# Designing a nanobody against an NHLP leader peptide family natural product

The target is an NHLP leader peptide family natural product from Nitrospinaceae.

Target sequence: MKNKRKEELNGKWKQVATKAVTDDDFRKKLAKNPLTVMKEFELELPEGIEARLEAGYEIKLFTQPEASEELQEEVKWWKIRVDMIREFGQDDKVEAGTIAAPETEEGV

Starting nanobody, numbered sequentially along the chain: QVQLVESGGGLVQAGDSLRLACAASGITDSIKAMGWFRQAPGKEREYIARILVYIGFAYYADSVKGRYTISRDNAKNTAYLQMNSLKPEDTANYYCAASTRFLKLRSPEDADYWGQGTQVTVSS

A model of the two together, with the target as the first chain:
């Protein structure tokens, strides 16, 4: 994944995730409709990554075997975040958090 | 499959500061939270702090709030615990922990991986 693309994705994810841990209604909405809600933050699956709803509301992500190494790396980025979103729906309450050390610690 | 190695412990005087580090190695992509616990002689492991890896939120036990800061260097897969204004009551073995679950790691049973610990001794 190119650095500029990764920075854009991380920035948008940080907005989604921050709201999810500070707003219970948003967190539940995100867990119910993850791809739709993420689209509102301009966080969309790129062309070449397909999503399939599986049993238990698990979202599985796929790419073609001949997809570029860059796209295959991006699929890994998305798989982690989709799994985290599923976990967001499991907790009725989340403890109030504090933003950790300076944002220069990348990869939120 | 994940190894956690703590460093930075030692003997200091009351009022001093220390910085602990916990380096994670192995298959670290599954780690969603890292944190610190401590255990004084004759006591149970006590939750201290945790950091959510992919969103950078930190949480602290009341006993250390305002004195300790947890942070993470994602490129190095390393979590840090900056401990300021140390008191003799902070004397303990400090353990790094990691969880594969995002919002957990508030008690010892939440941890999927543990380090071996690093001793911090604060003399009066």
């Amino acid at each position: 994944m190119k650095n500029k693309r990764k920075e854009e994705l991380n920035g948008k994810w940080k907005q989604v995730a921050t709201k999810a841990v500070t707003d219970d209604d948003f967190r539940k909405k995100l867990a119910k409709n993850p791809l739709t809600v993420m689209k509102e933050f301009e966080l969309e699956l790129p062309e070449g990554i397909e999503a399939r709803l599986e049993a238990g509301y698990e979202i599985k992500l796929f790419t073609q075997p001949e997809a570029s190494e860059e796209l295959q790396e991006e699929v890994k980025w998305w798989k982690i975040r989709v799994d985290m979103i599923r976990e967001f729906g499991q907790d009725d309450k989340v403890e109030a958090g504090t933003i950790a050390a300076p944002e220069t610690e990348e990869g939120v | 499959q994940v190894q956690l190695v703590e460093s930075g412990g030692g003997l200091v005087q009351a009022g001093d500061s220390l910085r602990l580090a916990c380096a994670a190695s192995g298959i670290t992509d599954s780690i969603k939270a890292m944190g610190w616990f401590r255990q004084a002689p004759g006591k149970e492991r006590e939750y201290i702090a945790r950091i959510l890896v992919y969103i950078g939120f930190a949480y602290y036990a009341d006993s250390v709030k305002g004195r300790y800061t947890i942070s993470r260097d994602n490129a190095k897969n390393t979590a840090y615990l900056q401990m300021n204004s140390l008191k003799p009551e902070d004397t303990a073995n400090y353990y790094c922990a990691a969880s594969t679950r995002f919002l957990k790691l508030r008690s010892p049973e939440d941890a999927d991986y543990w380090g071996q610990g690093t001793q911090v001794t604060v003399s009066s």

Every structure and binding effect described here is computed, and none is measured.

## 1. Y54F+I55R

Q: Is Y54F+I55R likely to improve, impair or maintain binding?

A: It likely impairs it. In the starting design, our current lead, these CDR2 residues rest on target helices: Y54 on I80, R81 and M84, and I55 on A17 and V21. The variant has no reliable pose. Arginine plausibly suits that nonpolar patch poorly, though losing the tyrosine hydroxyl may also matter.

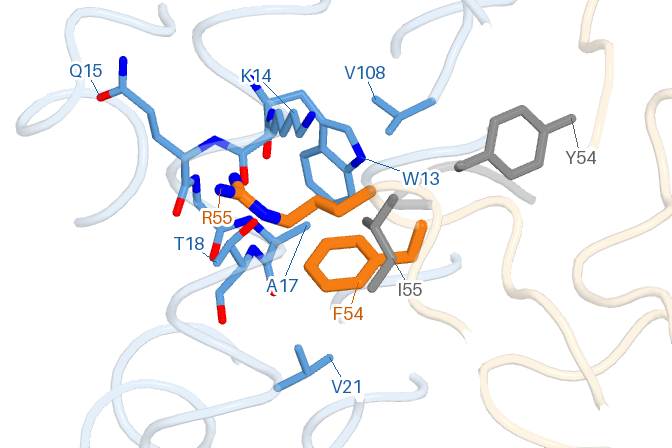
Y54F+I55R on the lead's pose near target W13, A17 and V21, with old side chains gray, new ones orange and target residues blue. Dashes in these pictures mark polar contacts in a single prediction; the text counts only contacts that most of the models share.

## 2. F57H+Y59F

Q: How does F57H+Y59F bind compared with the current lead?

A: About as tightly, the prediction says, but in a different pose. CDR2's F57 covers target T18, V21, T22 and G97, whereas histidine touches only V21. At neighboring 59, phenylalanine lacks the hydroxyl that bonds to the target's E95 backbone and settles against V21 and P102. The rearrangement may offset the losses, and the lead is unchanged.

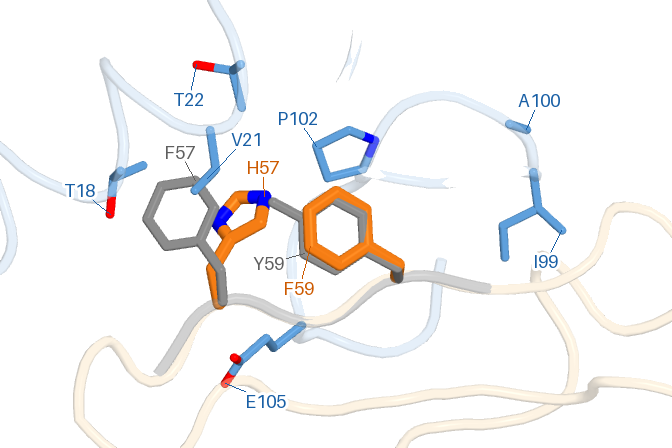
F57H+Y59F near target V21 and P102, with the old binder laid onto the new pose.

## 3. I55R+F102L

Q: Does I55R+F102L have better predicted binding than the current lead?

A: No, it declines sharply. CDR3's F102 lies against target M84, E87 and F88, and its backbone hydrogen-bonds to E87. The variant cannot be placed with confidence. Charge at binder position 55 is again a suspect, but its effect cannot be separated from removing the ring.

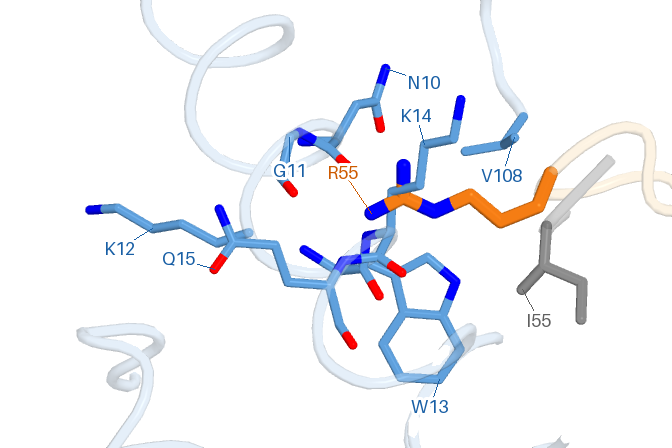
I55R on the lead's pose near target W13 and K14.

## 4. G56I+F57S

Q: In what direction, if any, would G56I+F57S move binding?

A: It is predicted to stay about level, so the lead stands. In CDR2, I56 keeps glycine's backbone hydrogen bond with target A100 and adds side-chain packing there. S57 gives up the ring's helix contacts and only grazes target G97, T98 and I99. The gain may balance the loss.

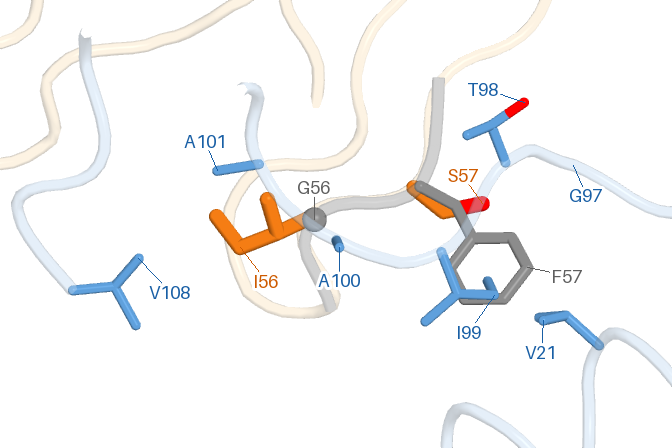
G56I+F57S near target V21, G97 and A100.

## 5. I55L+L103F

Q: Does I55L+L103F strengthen or weaken the modelled complex?

A: Neither, and the lead stays. As the pose shifts, L55 keeps target A17 and trades V21 for M84. In CDR3, F103 keeps leucine's contacts with target F88 and V94, loses D91 and reaches M84 and E87. Binder R101 gains a salt bridge to target E87, while binder Y54 and F57 lose some packing. These nonpolar swaps seem tolerable together.

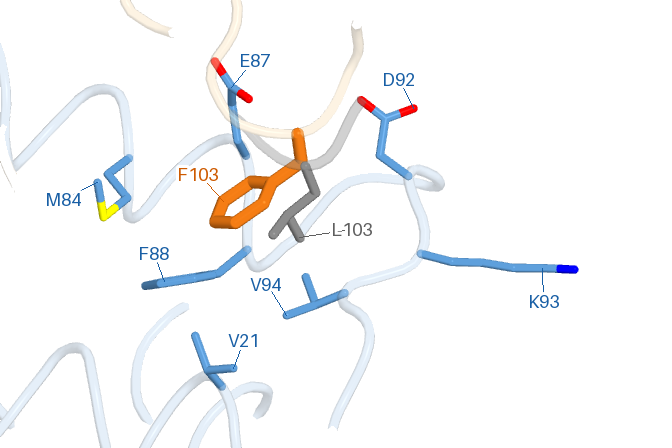
L103F near target M84, E87, F88 and V94.

## 6. Y54E+Y59R

Q: Would you expect Y54E+Y59R to improve, impair or maintain binding?

A: It likely impairs it, and no dependable pose emerges. Both CDR2 tyrosines offer broad packing surfaces, Y54 to target I80, R81 and M84, and Y59 to target E95, A96 and G97. Flexible charged side chains may replace them poorly, even with opposite charges nearby.

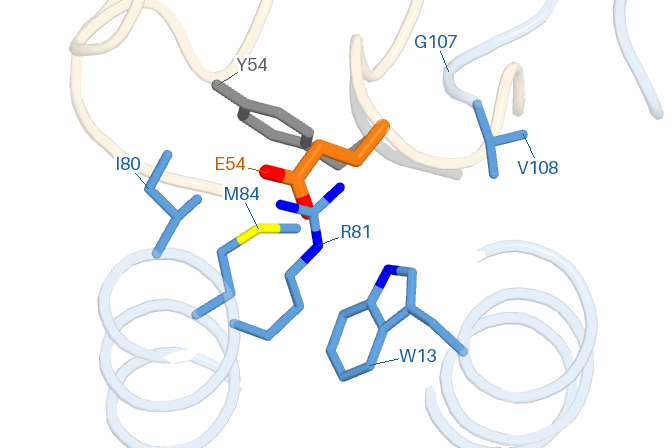
Y54E on the lead's pose near target I80, R81 and M84.

## 7. I55D+F102N

Q: How does I55D+F102N bind relative to the current lead?

A: Far more weakly, by prediction, with no trustworthy pose. Aspartate replaces the binder's contact with target A17 and V21, and asparagine replaces the ring against M84 and F88. Burying polar groups on these greasy patches would probably cost hydration with little in return.

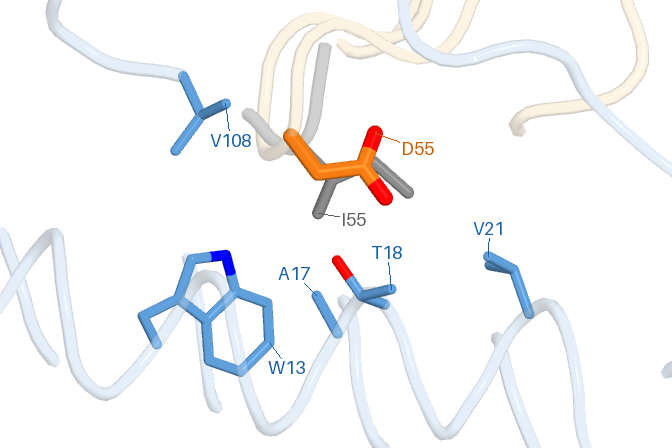
I55D on the lead's pose near target A17 and V21.

## 8. Y59R+R101K

Q: Does Y59R+R101K improve on the current lead's predicted binding?

A: No, binding declines and the pose is uncertain. CDR3's R101 only brushes target E87, and lysine preserves its charge. That makes losing Y59's packing and hydrogen bond to target E95 the likelier cause, though this remains an inference.

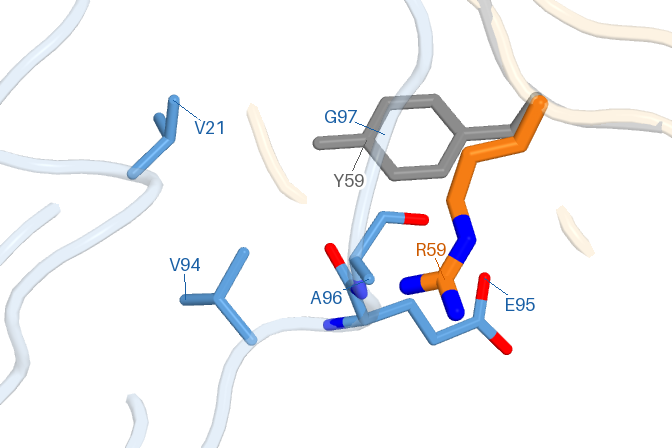
Y59R on the lead's pose near target E95, A96 and G97.

## 9. D29L+F57S

Q: Which way, if at all, would D29L+F57S move binding?

A: Downward, in the prediction. CDR1's D29 has only a glancing contact with target I80, and neither L29 nor S57 touches the target steadily. Binder I55 also trades target V21 for M84. F57S was tolerated alongside G56I, so compensation may be missing here, or D29L may carry its own cost.

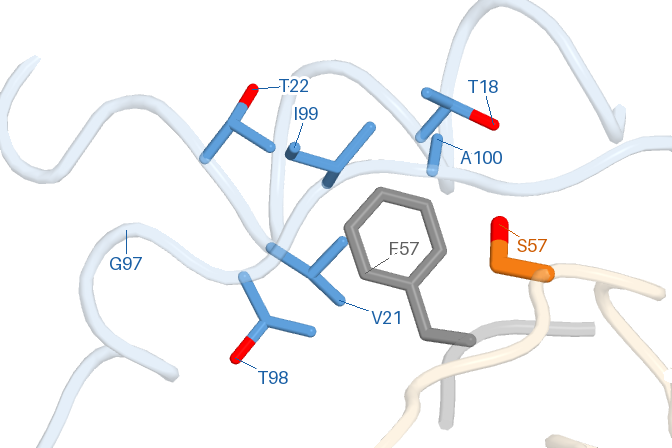
F57S near target T18, V21 and T22.

## 10. I55T+F102V

Q: Does I55T+F102V strengthen or weaken the predicted complex?

A: It weakens it greatly, leaving no clear pose. Threonine offers target A17 and V21 a smaller, more polar side chain, while valine offers M84 and F88 less surface than phenylalanine. Either mutation could be responsible.

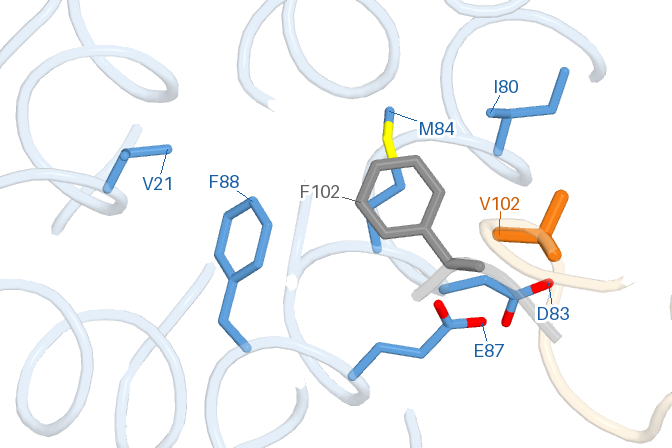
F102V near target M84, E87 and F88.

## 11. Y59S+F102N

Q: Should Y59S+F102N improve, impair or maintain binding?

A: It likely impairs it severely, and the binder's placement is unresolved. Small polar residues replace the rings facing target E95 to G97 and target M84 and F88. Thinning both contact areas at once may leave too little to hold the binder.

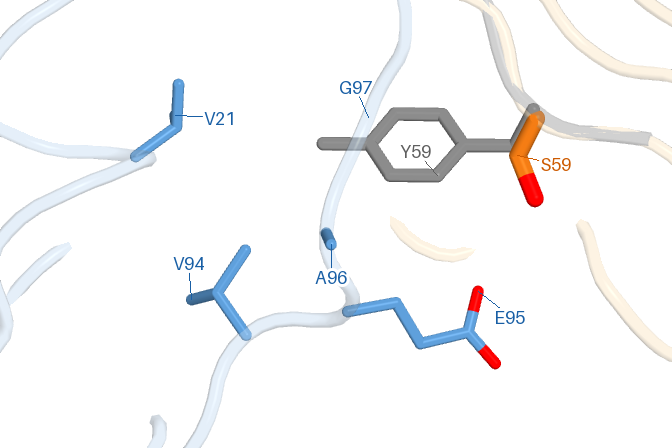
Y59S on the lead's pose near target E95, A96 and G97.

## 12. F102V+K104Y

Q: How does F102V+K104Y bind compared with the current lead?

A: It is predicted to bind far more tightly and becomes the current lead. V102 loses target F88 but keeps M84, E87 and the backbone hydrogen bond. Its CDR3 neighbor Y104 gives up lysine's salt bridge to target D91 and just skims K93. CDR2 also loses contacts with target V21, A96 and T98.

These contacts do not explain the gain. Because F102V also appeared in a much poorer variant with I55T, its effect evidently has to be judged with its partner mutation.

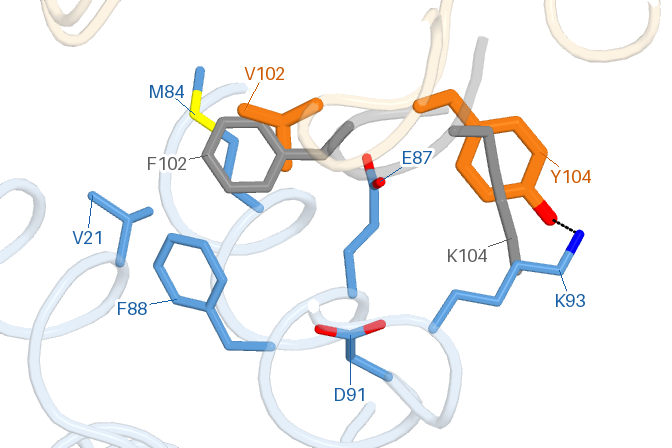
F102V+K104Y near target M84, E87, D91 and K93.

## 13. Y54W+G56Y

Q: Is predicted binding better with Y54W+G56Y than with the current lead?

A: No, it falls steeply. W54 keeps the lead's backbone hydrogen bond to target W13 and its packing on R81 and M84, but loses I80. Where glycine made only faint contact, Y56 meets target K14 and P102 and forms a backbone hydrogen bond with A100. Binder R19 gains a salt bridge to target E103. The added contacts do not explain the drop, though the shifted pose may reflect strain from two bulkier residues.

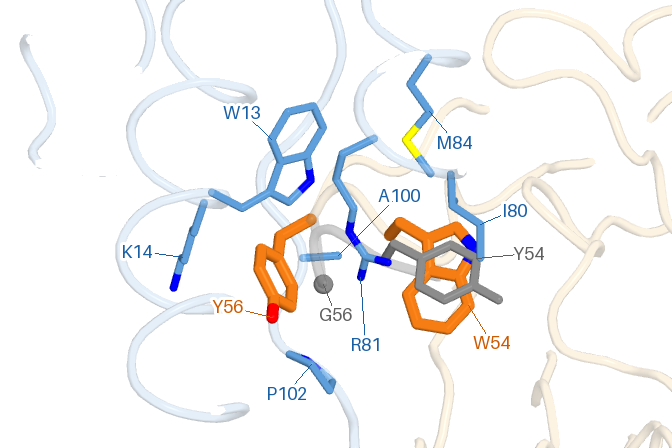
Y54W+G56Y near target W13, K14, M84 and P102.

## 14. F57Y+A58L

Q: In what direction, if any, would F57Y+A58L move binding?

A: Upward, by prediction, and both mutations join the current lead. Y57 preserves the aromatic packing on target T18, V21 and T22. As the pose shifts, CDR2's L58 exchanges alanine's backbone hydrogen bond with target A101 for packing against E105. Keeping the ring while adding surface next door may help, but neither mutation is tested alone.

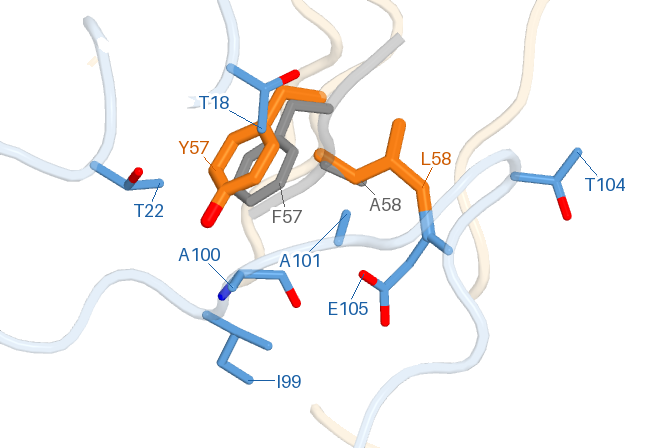
F57Y+A58L near target T18, T22, A101 and E105.

## 15. K32I+V102I

Q: Does K32I+V102I strengthen or weaken the modelled complex?

A: It weakens it greatly, and no convincing pose remains. CDR1's K32 forms salt bridges with target D83 and E87 and lies against M84. Isoleucine cannot pair with those acids, which seems a larger disruption than adding one carbon to binder V102, although both could contribute.

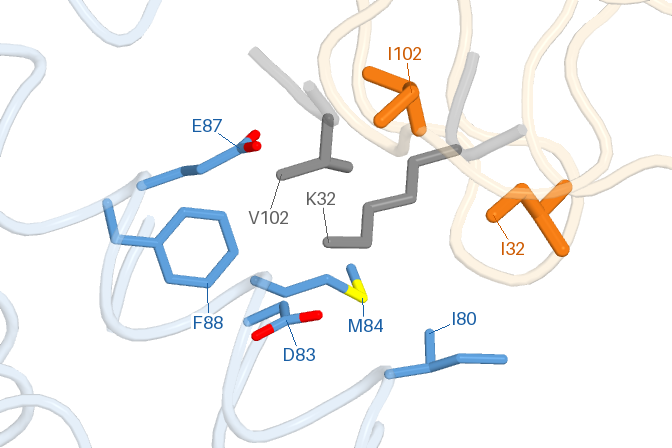
K32I+V102I near target D83, M84 and E87.

## 16. R101Y+L103H

Q: Is R101Y+L103H likely to improve, impair or maintain binding?

A: It likely impairs it badly, with no settled pose. In the current lead, R101 forms a salt bridge with target E87 despite the nearby positive R86, and L103 rests on target F88 and D91. Removing that charge and making the leucine position more polar plausibly loosens CDR3's hold.

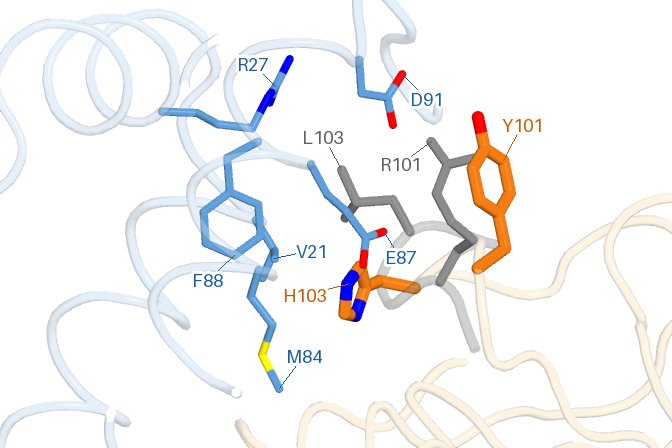
R101Y+L103H on the lead's pose near target E87, F88 and D91.

## What this target wants from a binder

The best design carries F57Y+A58L+F102V+K104Y. It is predicted to bind far better than the start, with a confidently modelled interface.

Final sequence: QVQLVESGGGLVQAGDSLRLACAASGITDSIKAMGWFRQAPGKEREYIARILVYIGYLYYADSVKGRYTISRDNAKNTAYLQMNSLKPEDTANYYCAASTRVLYLRSPEDADYWGQGTQVTVSS

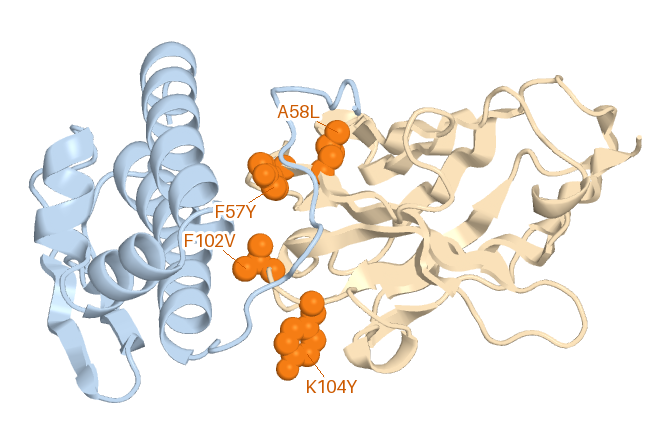
The final complex, with the target pale blue, the binder pale orange and side chains that differ from the start as orange spheres.

The predictions favor positive side chains facing the target's acids. Binder K32 pairs with D83 and E87, R101 with E87, R50 with E95, and R106 with D91.

They also favor nonpolar and aromatic packing. In CDR2, Y54 covers target I80, R81 and M84, I55 meets A17, and Y57 covers T18, V21 and T22. Binder L58 reaches target E105, and Y59 rests on E95. In CDR3, V102 sits on target M84 and L103 on F88, and valine at 102 is favored when paired with tyrosine at 104.

The predictions discourage polar or charged residues at binder positions 55, 102 and 103, replacing Y54, removing the ring at 59, and losing the charges at 32 and 101. Every mutation was tested with a partner, so these single-position preferences remain inferences.